The target is the addiction module toxin RelE, from Gammaproteobacteria.

Target sequence: MRVFITDDFAKFMSKTLLSNADIMQVAAEVNSGLFDADLGGVLKKRIGAKGISKRDANRSIIALKRDDRIYFIDGWRKADVSKTGKEIPDKLLDAYRLVGRSLLAANEQQIQKDIQAGLLIEVGSER

Starting nanobody, numbered sequentially along the chain: DVQLQASGGGSVQAGGSLRLSCVASQNIENIVFMGWYRQVPGSQRERVALIVDDYPKYAGSVEGRFTISRDNAKNSIYLQMNNLKPEDSAVYYCRAFKDETYWGQGTQVTVSS

Folding the sequences together gives this model.
């Protein structure tokens, strides 16, 4: 299983104190089919973190899965969601789907290009 | 495939304003999103703002001071930067995502105290 995060997701992890180990566990759950919704090829999952009650899932993430690859595209805290709008605006969700299609179609050359540009990070790469 | 030309950088004193422009070689209605990133020497490029259609996203450090906008007729996006601070000094890059990411050449912003 190979796990990738976007630069947006890395900032979300830092802001919400999610570790690489936490994300590897979430990836294993997604890979086994444990997620809250399939939103047209992108997967939504609510998560907790170590040291915080898992029953109080206060964060949501957008993931992609194909074969042995898991991508985390973005995440948000429940408290940051607009009270009067959708949790994910329709146009933003469409962009996630298009990004997802591109990431899942990418060959290894394109993956490495995005990593070199700082747009993508492979989690658990020891190098 | 997508070529981007960024401009509008310069030197300004703290509290001042600048407006960055990025012109795309294609109709921007065919581009999924565009945005602005910035980089100081020795650091990774960081996102400043993105715009998906008319929906903007901002880094927390610039929210309320910077405004991203798009003009489909000019195939351009803009970054209006107000109340500039020395920590905003960086090379600013335009990004476009269509089928993959494309980058513009940088434009230098220098804010003196």
């Amino acid at each position: 299983m190979r796990v990738f995060i976007t630069d947006d997701f890395a900032k979300f992890m830092s802001k919400t104190l999610l570790s690489n180990a936490d994300i590897m566990q979430v990836a294993a759950e997604v890979n086994s089919g444990l997620f809250d919704a399939d939103l047209g090829g992108v997967l939504k999952k609510r998560i907790g973190a170590k040291g915080i009650s898992k029953r109080d899932a206060n964060r949501s993430i957008i993931a992609l899965k194909r074969d042995d690859r898991i991508y985390f595209i973005d995440g948000w805290r429940k408290a940051d969601v607009s009270k009067t709008g959708k949790e994910i605006p329709d146009k933003l969700l469409d962009a996630y789907r298009l990004v997802g299609r591109s990431l899942l179609a990418a060959n290894e050359q394109q993956i490495q290009k995005d990593i070199q540009a700082g747009l993508l990070i492979e989690v658990g790469s020891e190098r | 495939d997508v070529q981007l030309q960024a401009s509008g950088g310069g030197s300004v004193q703290a509290g001042g304003s600048l407006r960055l422009s990025c012109v795309a070689s294609q109709n921007i209605e065919n581009i999924v999103f565009m945005g602005w990133y910035r980089q100081v020497p020795g650091s990774q490029r960081e996102r400043v703002a993105l715009i998906v259609d008319d929906y903007p996203k901002y880094a927390g450090s610039v929210e309320g001071r910077f405004t991203i906008s798009r003009d489909n007729a000019k195939n351009s996006i803009y970054l209006q930067m107000n109340n500039l601070k020395p920590e905003d000094s960086a090379v600013y890059y335009c990004r476009a995502f269509k089928d993959e990411t494309y980058w513009g050449q940088g434009t230098q912003v220098t804010v003196s105290s």

Every structure and every verdict on binding here comes from computation, not measurement.

## Step 1: Asp53 and Glu100

Per the model, changing the binder's Asp53 to Pro and Glu100 to Gly probably lowers affinity sharply. Asp53, in CDR2, rests against target Lys91, and Glu100, in CDR3, forms a salt bridge with target Lys113. The edits remove both negative charges and alter the flexibility of two loops, and the variant finds no reliable placement. The starting design remains the reference, the best so far.

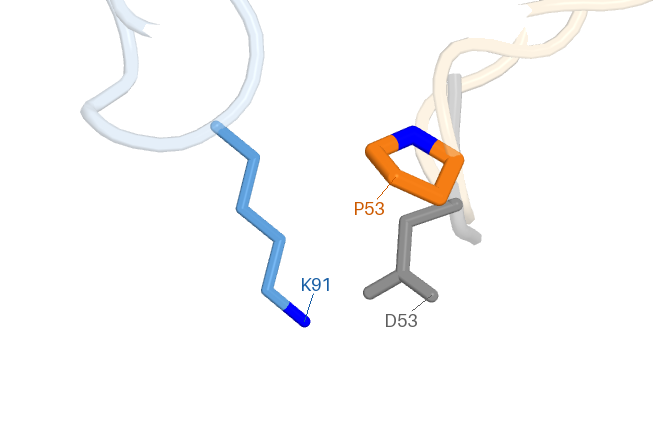
Asp53 to Pro near target Lys91, overlaid on the earlier pose, with the old side chain gray, the new one orange and target residues blue. Dashes in these pictures mark polar contacts in a single prediction; only those that persist from model to model count as bonds in the text.

## Step 2: Pro56 and Glu100

Under Pro56 to Ile and Glu100 to Gly, predicted affinity moves far upward. Position 56, in CDR2, makes no lasting target contact before or after, and Gly100 gives up the bridge to target Lys113.

The whole binder shifts, however. In its framework, Tyr37 gains a hydrogen bond to target Asp8, Glu46 settles against target Lys11, and Arg47 takes over from Lys57 in bridging to target Asp74. Binder Arg95 leaves target Leu119, and Phe97 leaves target Ser102. Freer loops may permit this new seating, though neither edit can be credited alone. This variant becomes the reference.

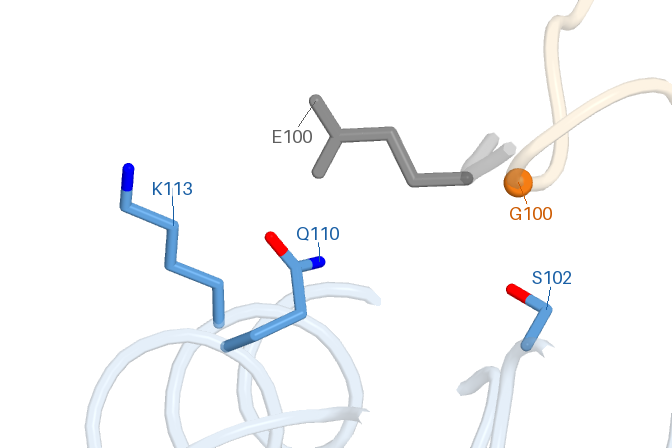
Glu100 to Gly, with target Ser102, Gln110 and Lys113.

## Step 3: Asp54 and Tyr55

With Asp54 to Ser and Tyr55 to His, modelled binding deteriorates badly relative to the reference. In CDR2, Asp54 only grazes target Lys91, while Tyr55 lies against target Pro89 and Leu92. The smaller, more polar histidine may cover that nonpolar patch poorly. No dependable pose emerges, and both edits are dropped.

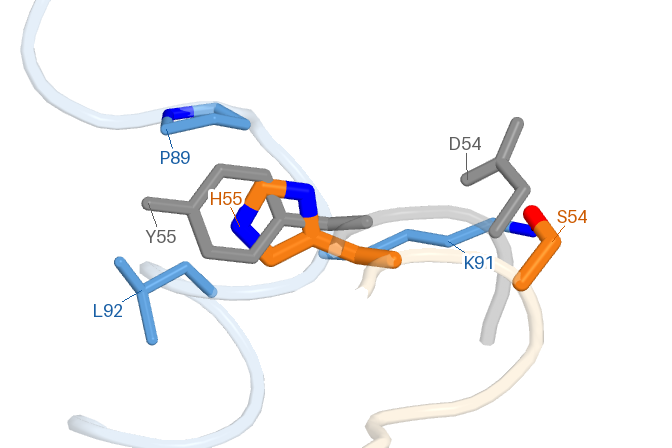
Tyr55 to His and Asp54 to Ser, with target Pro89, Lys91 and Leu92.

## Step 4: Asp54 and Tyr55 again

The variant with Asp54 to Glu and Tyr55 to Phe is expected to lose much of its affinity. These edits keep the charge near target Lys91 and the ring beside target Pro89 and Leu92, yet the model cannot place the binder with confidence. Side-chain length at 54 or the hydroxyl at 55 may matter. The reference stands.

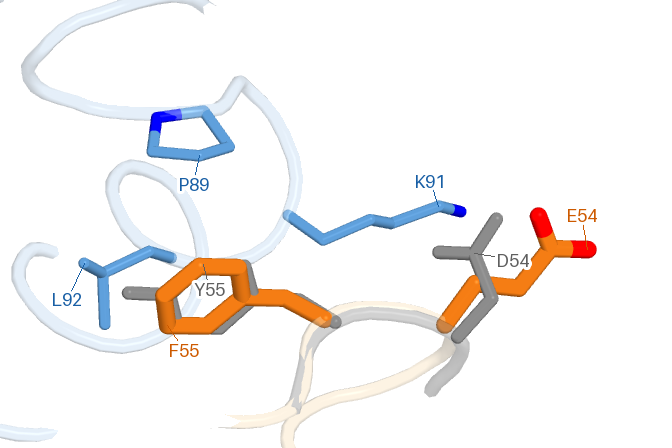
Tyr55 to Phe and Asp54 to Glu, overlaid on the earlier pose, with target Pro89, Lys91 and Leu92.

## Step 5: Phe33 and Leu50

Per the model, Phe33 to Met with Leu50 to Tyr probably costs a great deal of affinity. In CDR1, Met33 loses the phenylalanine's light contact with target Val99. In CDR2, Tyr50 brushes target Asp8, whereas leucine brushed target Leu92.

The binder moves and finds other nonpolar contacts, but its Tyr37 loses the hydrogen bond to target Asp8, and its Glu46 no longer nestles against target Lys11. That looks like a poor trade, and neither edit is kept.

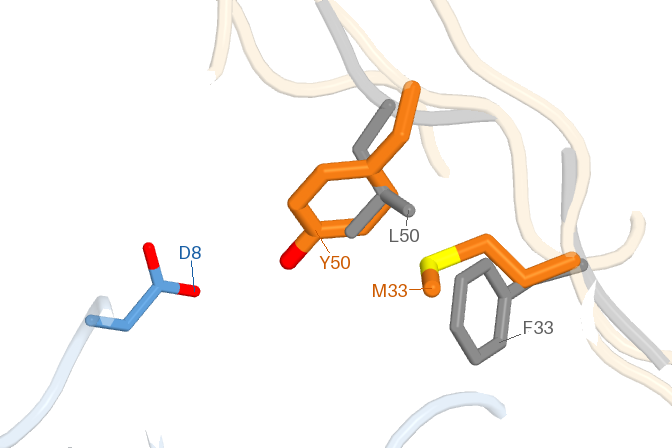
Leu50 to Tyr and Phe33 to Met, with target Asp8 and the old binder overlaid on the new pose.

## Step 6: Phe97 and Gly100

Under Phe97 to Ile and Gly100 to Gln, computed affinity falls steeply. Phe97, in CDR3, presses on target Val99, and Gly100 has no regular partner. Branched isoleucine may be a poor substitute for a flat ring, or glutamine may restrict the loop. The variant has no convincing pose and is set aside.

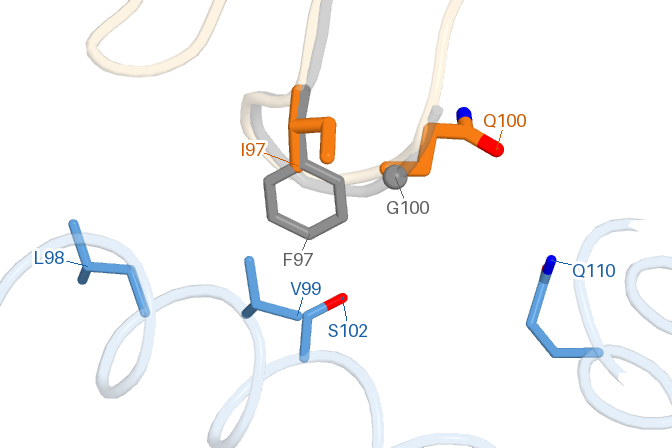
Phe97 to Ile and Gly100 to Gln, overlaid on the earlier pose, with target Leu98, Val99, Ser102 and Gln110.

## Step 7: Arg95 and Thr101

For Arg95 to Thr and Thr101 to Asn, both in CDR3, predicted binding is far weaker. In the reference, Arg95 forms salt bridges with target Asp7 and Asp8, and Thr101 sits against target Leu119. Threonine lacks arginine's charge and reach, while asparagine offers a leucine less nonpolar surface. The placement becomes uncertain, and the reference holds.

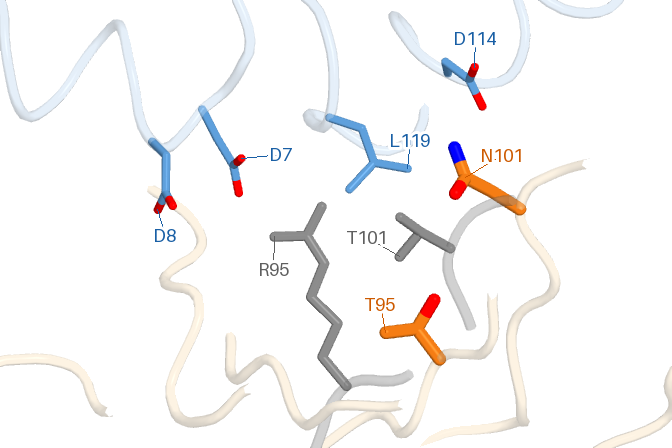
Thr101 to Asn and Arg95 to Thr, with target Asp7, Asp8, Asp114 and Leu119.

## Step 8: Arg95 and Thr101 again

The variant with Arg95 to Lys and Thr101 to Pro is predicted to lose affinity heavily. Lysine keeps the charge, but may span target Asp7 and Asp8 less well than arginine's broad guanidinium group. Proline could also distort the backbone beside target Leu119. With no trustworthy pose, the causes cannot be separated, and both edits are discarded.

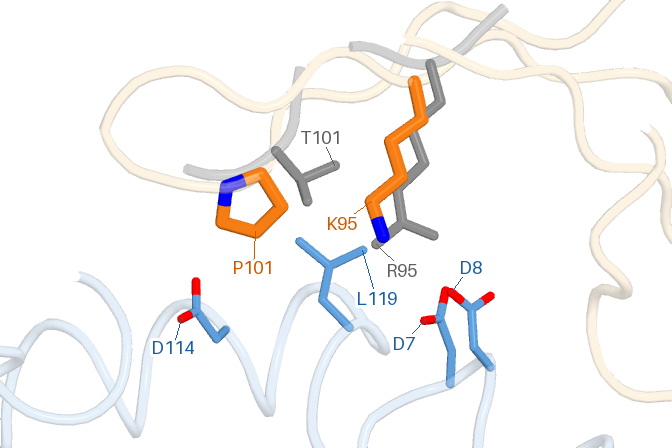
Arg95 to Lys and Thr101 to Pro, with target Asp7, Asp8, Asp114 and Leu119.

## Step 9: Leu50 and Asp99

Per the model, Leu50 to Gln with Asp99 to Glu probably weakens binding greatly. Gln50 loses the faint contact with target Leu92. In CDR3, Asp99's backbone hydrogen bond to target Ser102 gives way to glancing contacts with target Ser102, Ala105, Ala106 and Gln110.

As in step 5, the binder shifts, losing the Tyr37 hydrogen bond to target Asp8 and Glu46's close fit with target Lys11. The repetition suggests these framework contacts matter. The reference is unchanged.

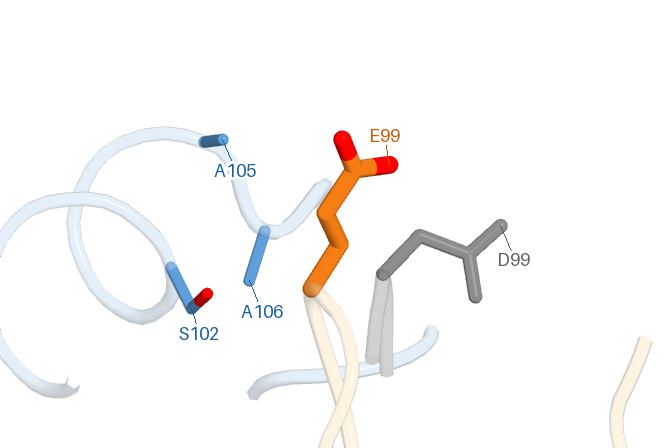
Asp99 to Glu, with target Ser102, Ala105 and Ala106 and the old binder overlaid on the new pose.

## Step 10: Val32 and Asp53

Under Val32 to Gly and Asp53 to Val, expected affinity moves far downward. Val32, in CDR1, fits against target Ala95 and Leu98, and Asp53 by now has a salt bridge with target Lys91. Glycine strips away the nonpolar side chain, and valine removes the charge. The binder has no settled position, and neither edit carries forward.

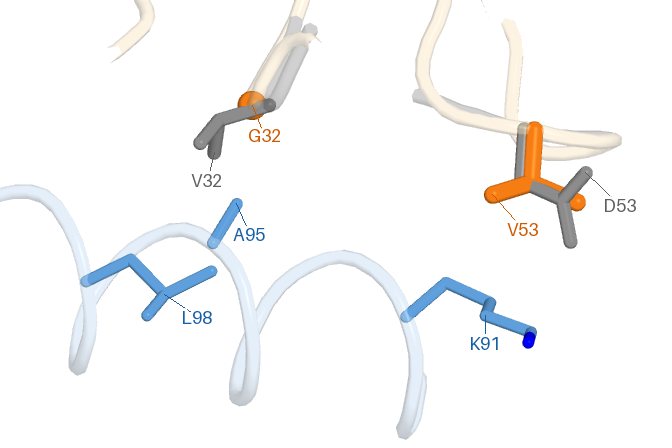
Val32 to Gly and Asp53 to Val, overlaid on the earlier pose, with target Lys91, Ala95 and Leu98.

## Step 11: Phe97 and Gly100 again

With Phe97 to Met and Gly100 to Ser, modelled binding deteriorates severely. Methionine is hydrophobic but offers target Val99 no rigid ring, and even serine limits the backbone more than glycine. As in step 6, either change could explain the lack of a credible pose. The reference stays.

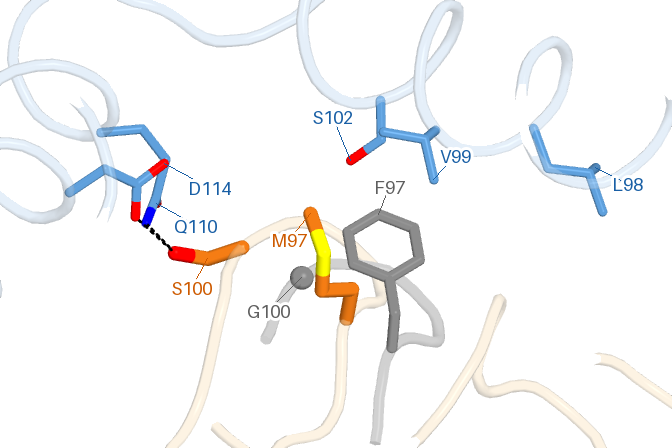
Phe97 to Met and Gly100 to Ser, with target Leu98, Val99, Ser102, Gln110 and Asp114.

## Step 12: Val32 and Tyr55

The variant with Val32 to Asp and Tyr55 to Phe is expected to bind far more weakly. Aspartate brings a charge to the spot facing nonpolar target Ala95 and Leu98, which is probably costly. Phe55 again lacks the hydroxyl near target Pro89 and Leu92. No reliable pose results, so the pair is dropped.

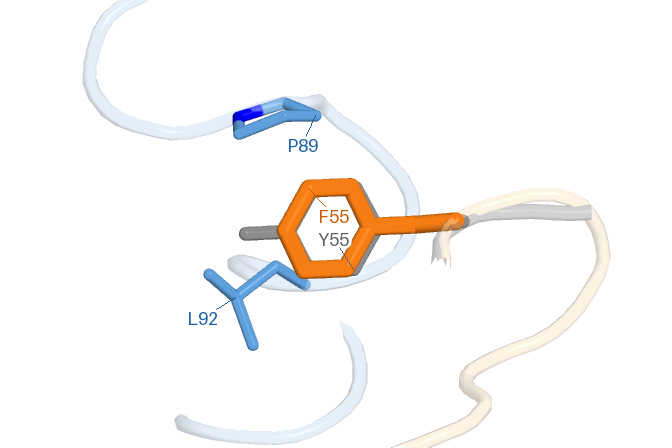
Tyr55 to Phe, overlaid on the earlier pose, with target Pro89 and Leu92.

## Step 13: Val32 and Arg95

Per the model, Val32 to Trp with Arg95 to Asn probably reduces affinity drastically. Tryptophan may be too bulky for valine's place against target Ala95 and Leu98, and neutral asparagine cannot form salt bridges with target Asp7 and Asp8. The docking is unconvincing, and the reference is retained.

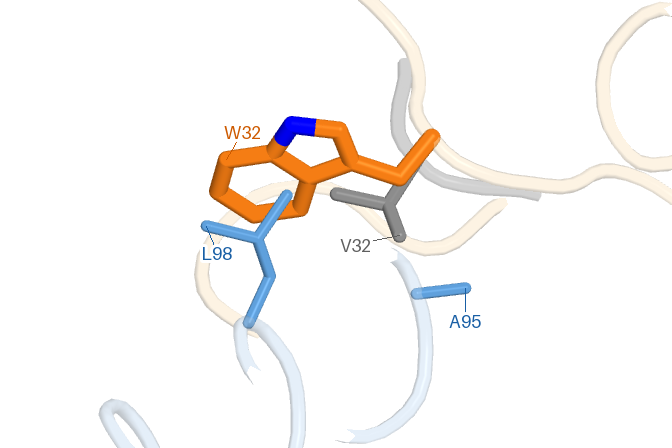
Val32 to Trp, overlaid on the earlier pose, with target Ala95 and Leu98.

## Step 14: Ile31 and Asp53

Under Ile31 to Phe and Asp53 to Pro, predicted affinity moves upward. Position 31, in CDR1, has no persistent target contact either way. Pro53 still leans on target Lys91, without the salt bridge, and binder Phe97 regains contact with target Ser102.

These contacts do not fully explain the gain, which may involve loop shape. Pro53 also appeared in step 1, without Ile56 or Phe31, so its effect seems to depend on its surroundings. This variant becomes the reference.

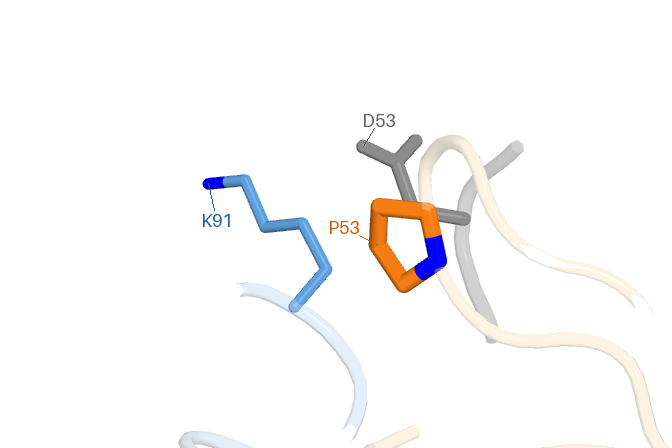
Asp53 to Pro, with target Lys91.

## Step 15: Pro53 and Lys57

For Pro53 to Tyr and Lys57 to Met, computed binding falls well below the reference. Tyr53 still meets target Lys91, but Met57 loses the lysine's light contacts with target Asp74, Trp76 and Tyr96. Binder Phe33 also parts from target Val99, and Phe97 from target Ser102, suggesting that the disturbance spreads beyond CDR2. Neither edit is kept.

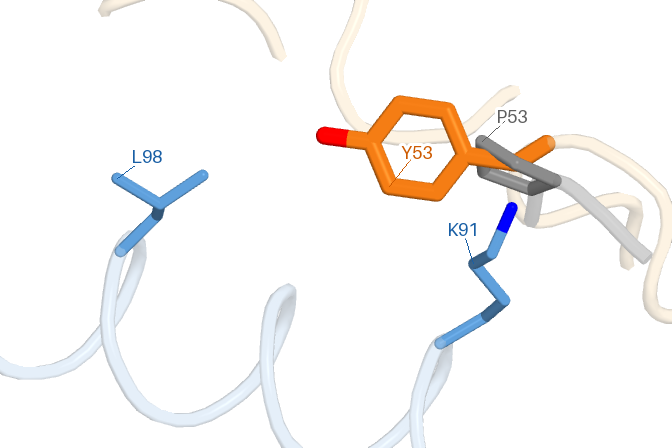
Pro53 to Tyr, with target Lys91 and Leu98.

## Step 16: Leu50 and Tyr55

The variant with Leu50 to Ile and Tyr55 to Lys is predicted to suffer a large loss of affinity. Leu50 only skims target Leu92, whereas Tyr55 covers both it and target Pro89. A flexible, charged lysine seems ill suited to that patch, though isoleucine may contribute. The pose is unresolved, and the reference remains.

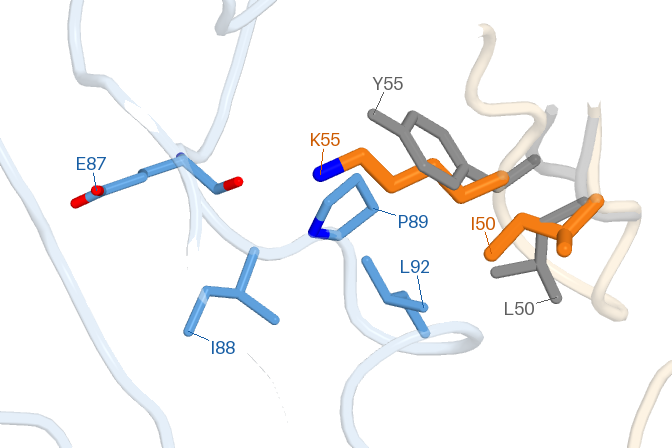
Tyr55 to Lys and Leu50 to Ile, overlaid on the earlier pose, with target Glu87, Ile88, Pro89 and Leu92.

## Step 17: Arg95 and Asp99

Per the model, Arg95 to Tyr with Asp99 to Lys probably cuts affinity deeply. Tyrosine cannot replace the salt bridges to target Asp7 and Asp8, and lysine reverses the charge at a position that lightly touches target Ser102. The model finds no firm placement, and both edits are dropped.

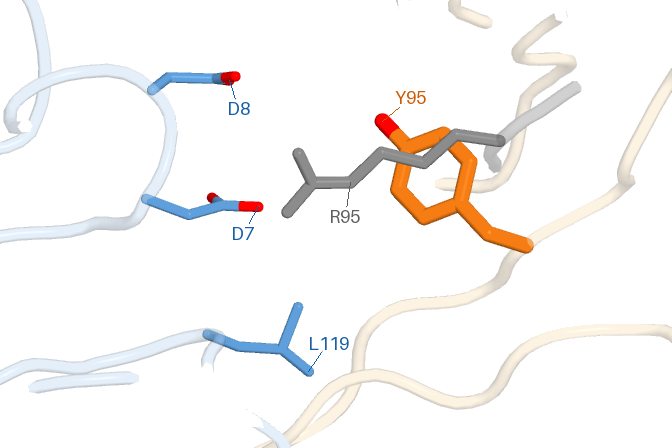
Arg95 to Tyr, with target Asp7, Asp8 and Leu119.

## What this target wants

The best design comes from step 14 and carries Ile31 to Phe, Asp53 to Pro, Pro56 to Ile and Glu100 to Gly. It has a confidently modelled interface and is predicted to bind far better than the start.

Final sequence: DVQLQASGGGSVQAGGSLRLSCVASQNIENFVFMGWYRQVPGSQRERVALIVPDYIKYAGSVEGRFTISRDNAKNSIYLQMNNLKPEDSAVYYCRAFKDGTYWGQGTQVTVSS

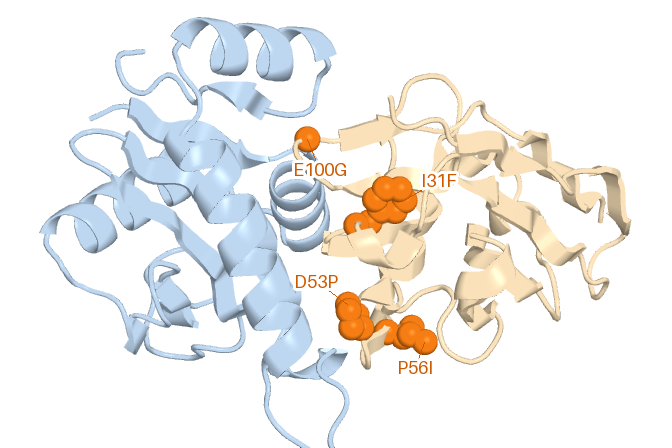
The final complex, with the target pale blue, the binder pale orange and side chains that differ from the start as orange spheres.

The predictions favor complementary charges on one part of the interface. Binder Arg95 pairs with target Asp7 and Asp8, Arg47 with target Asp8 and Asp74, and Glu46 with target Lys11 and Lys15. Binder Tyr37 adds a hydrogen bond to target Asp8.

Elsewhere they favor well-fitted nonpolar surfaces. The binder offers a compact Val32 to target Ala95 and Leu98, the rings of Phe33 and Phe97 to target Val99, and Tyr55 to target Pro89 and Leu92. Its Val52 and Pro53 rest against target Lys91, and its Thr101 against target Leu119. Salt bridges to target Lys91 and Lys113 appear dispensable.

Edits always came in pairs, so individual preferences remain inferences. Still, the predictions argue against replacing binder Val32, Leu50, Tyr55, Arg95 or Phe97, even with similar residues, and against shifts that pull the framework from target Asp8 and Lys11. They favor keeping those anchors and adjusting the loop residues around them.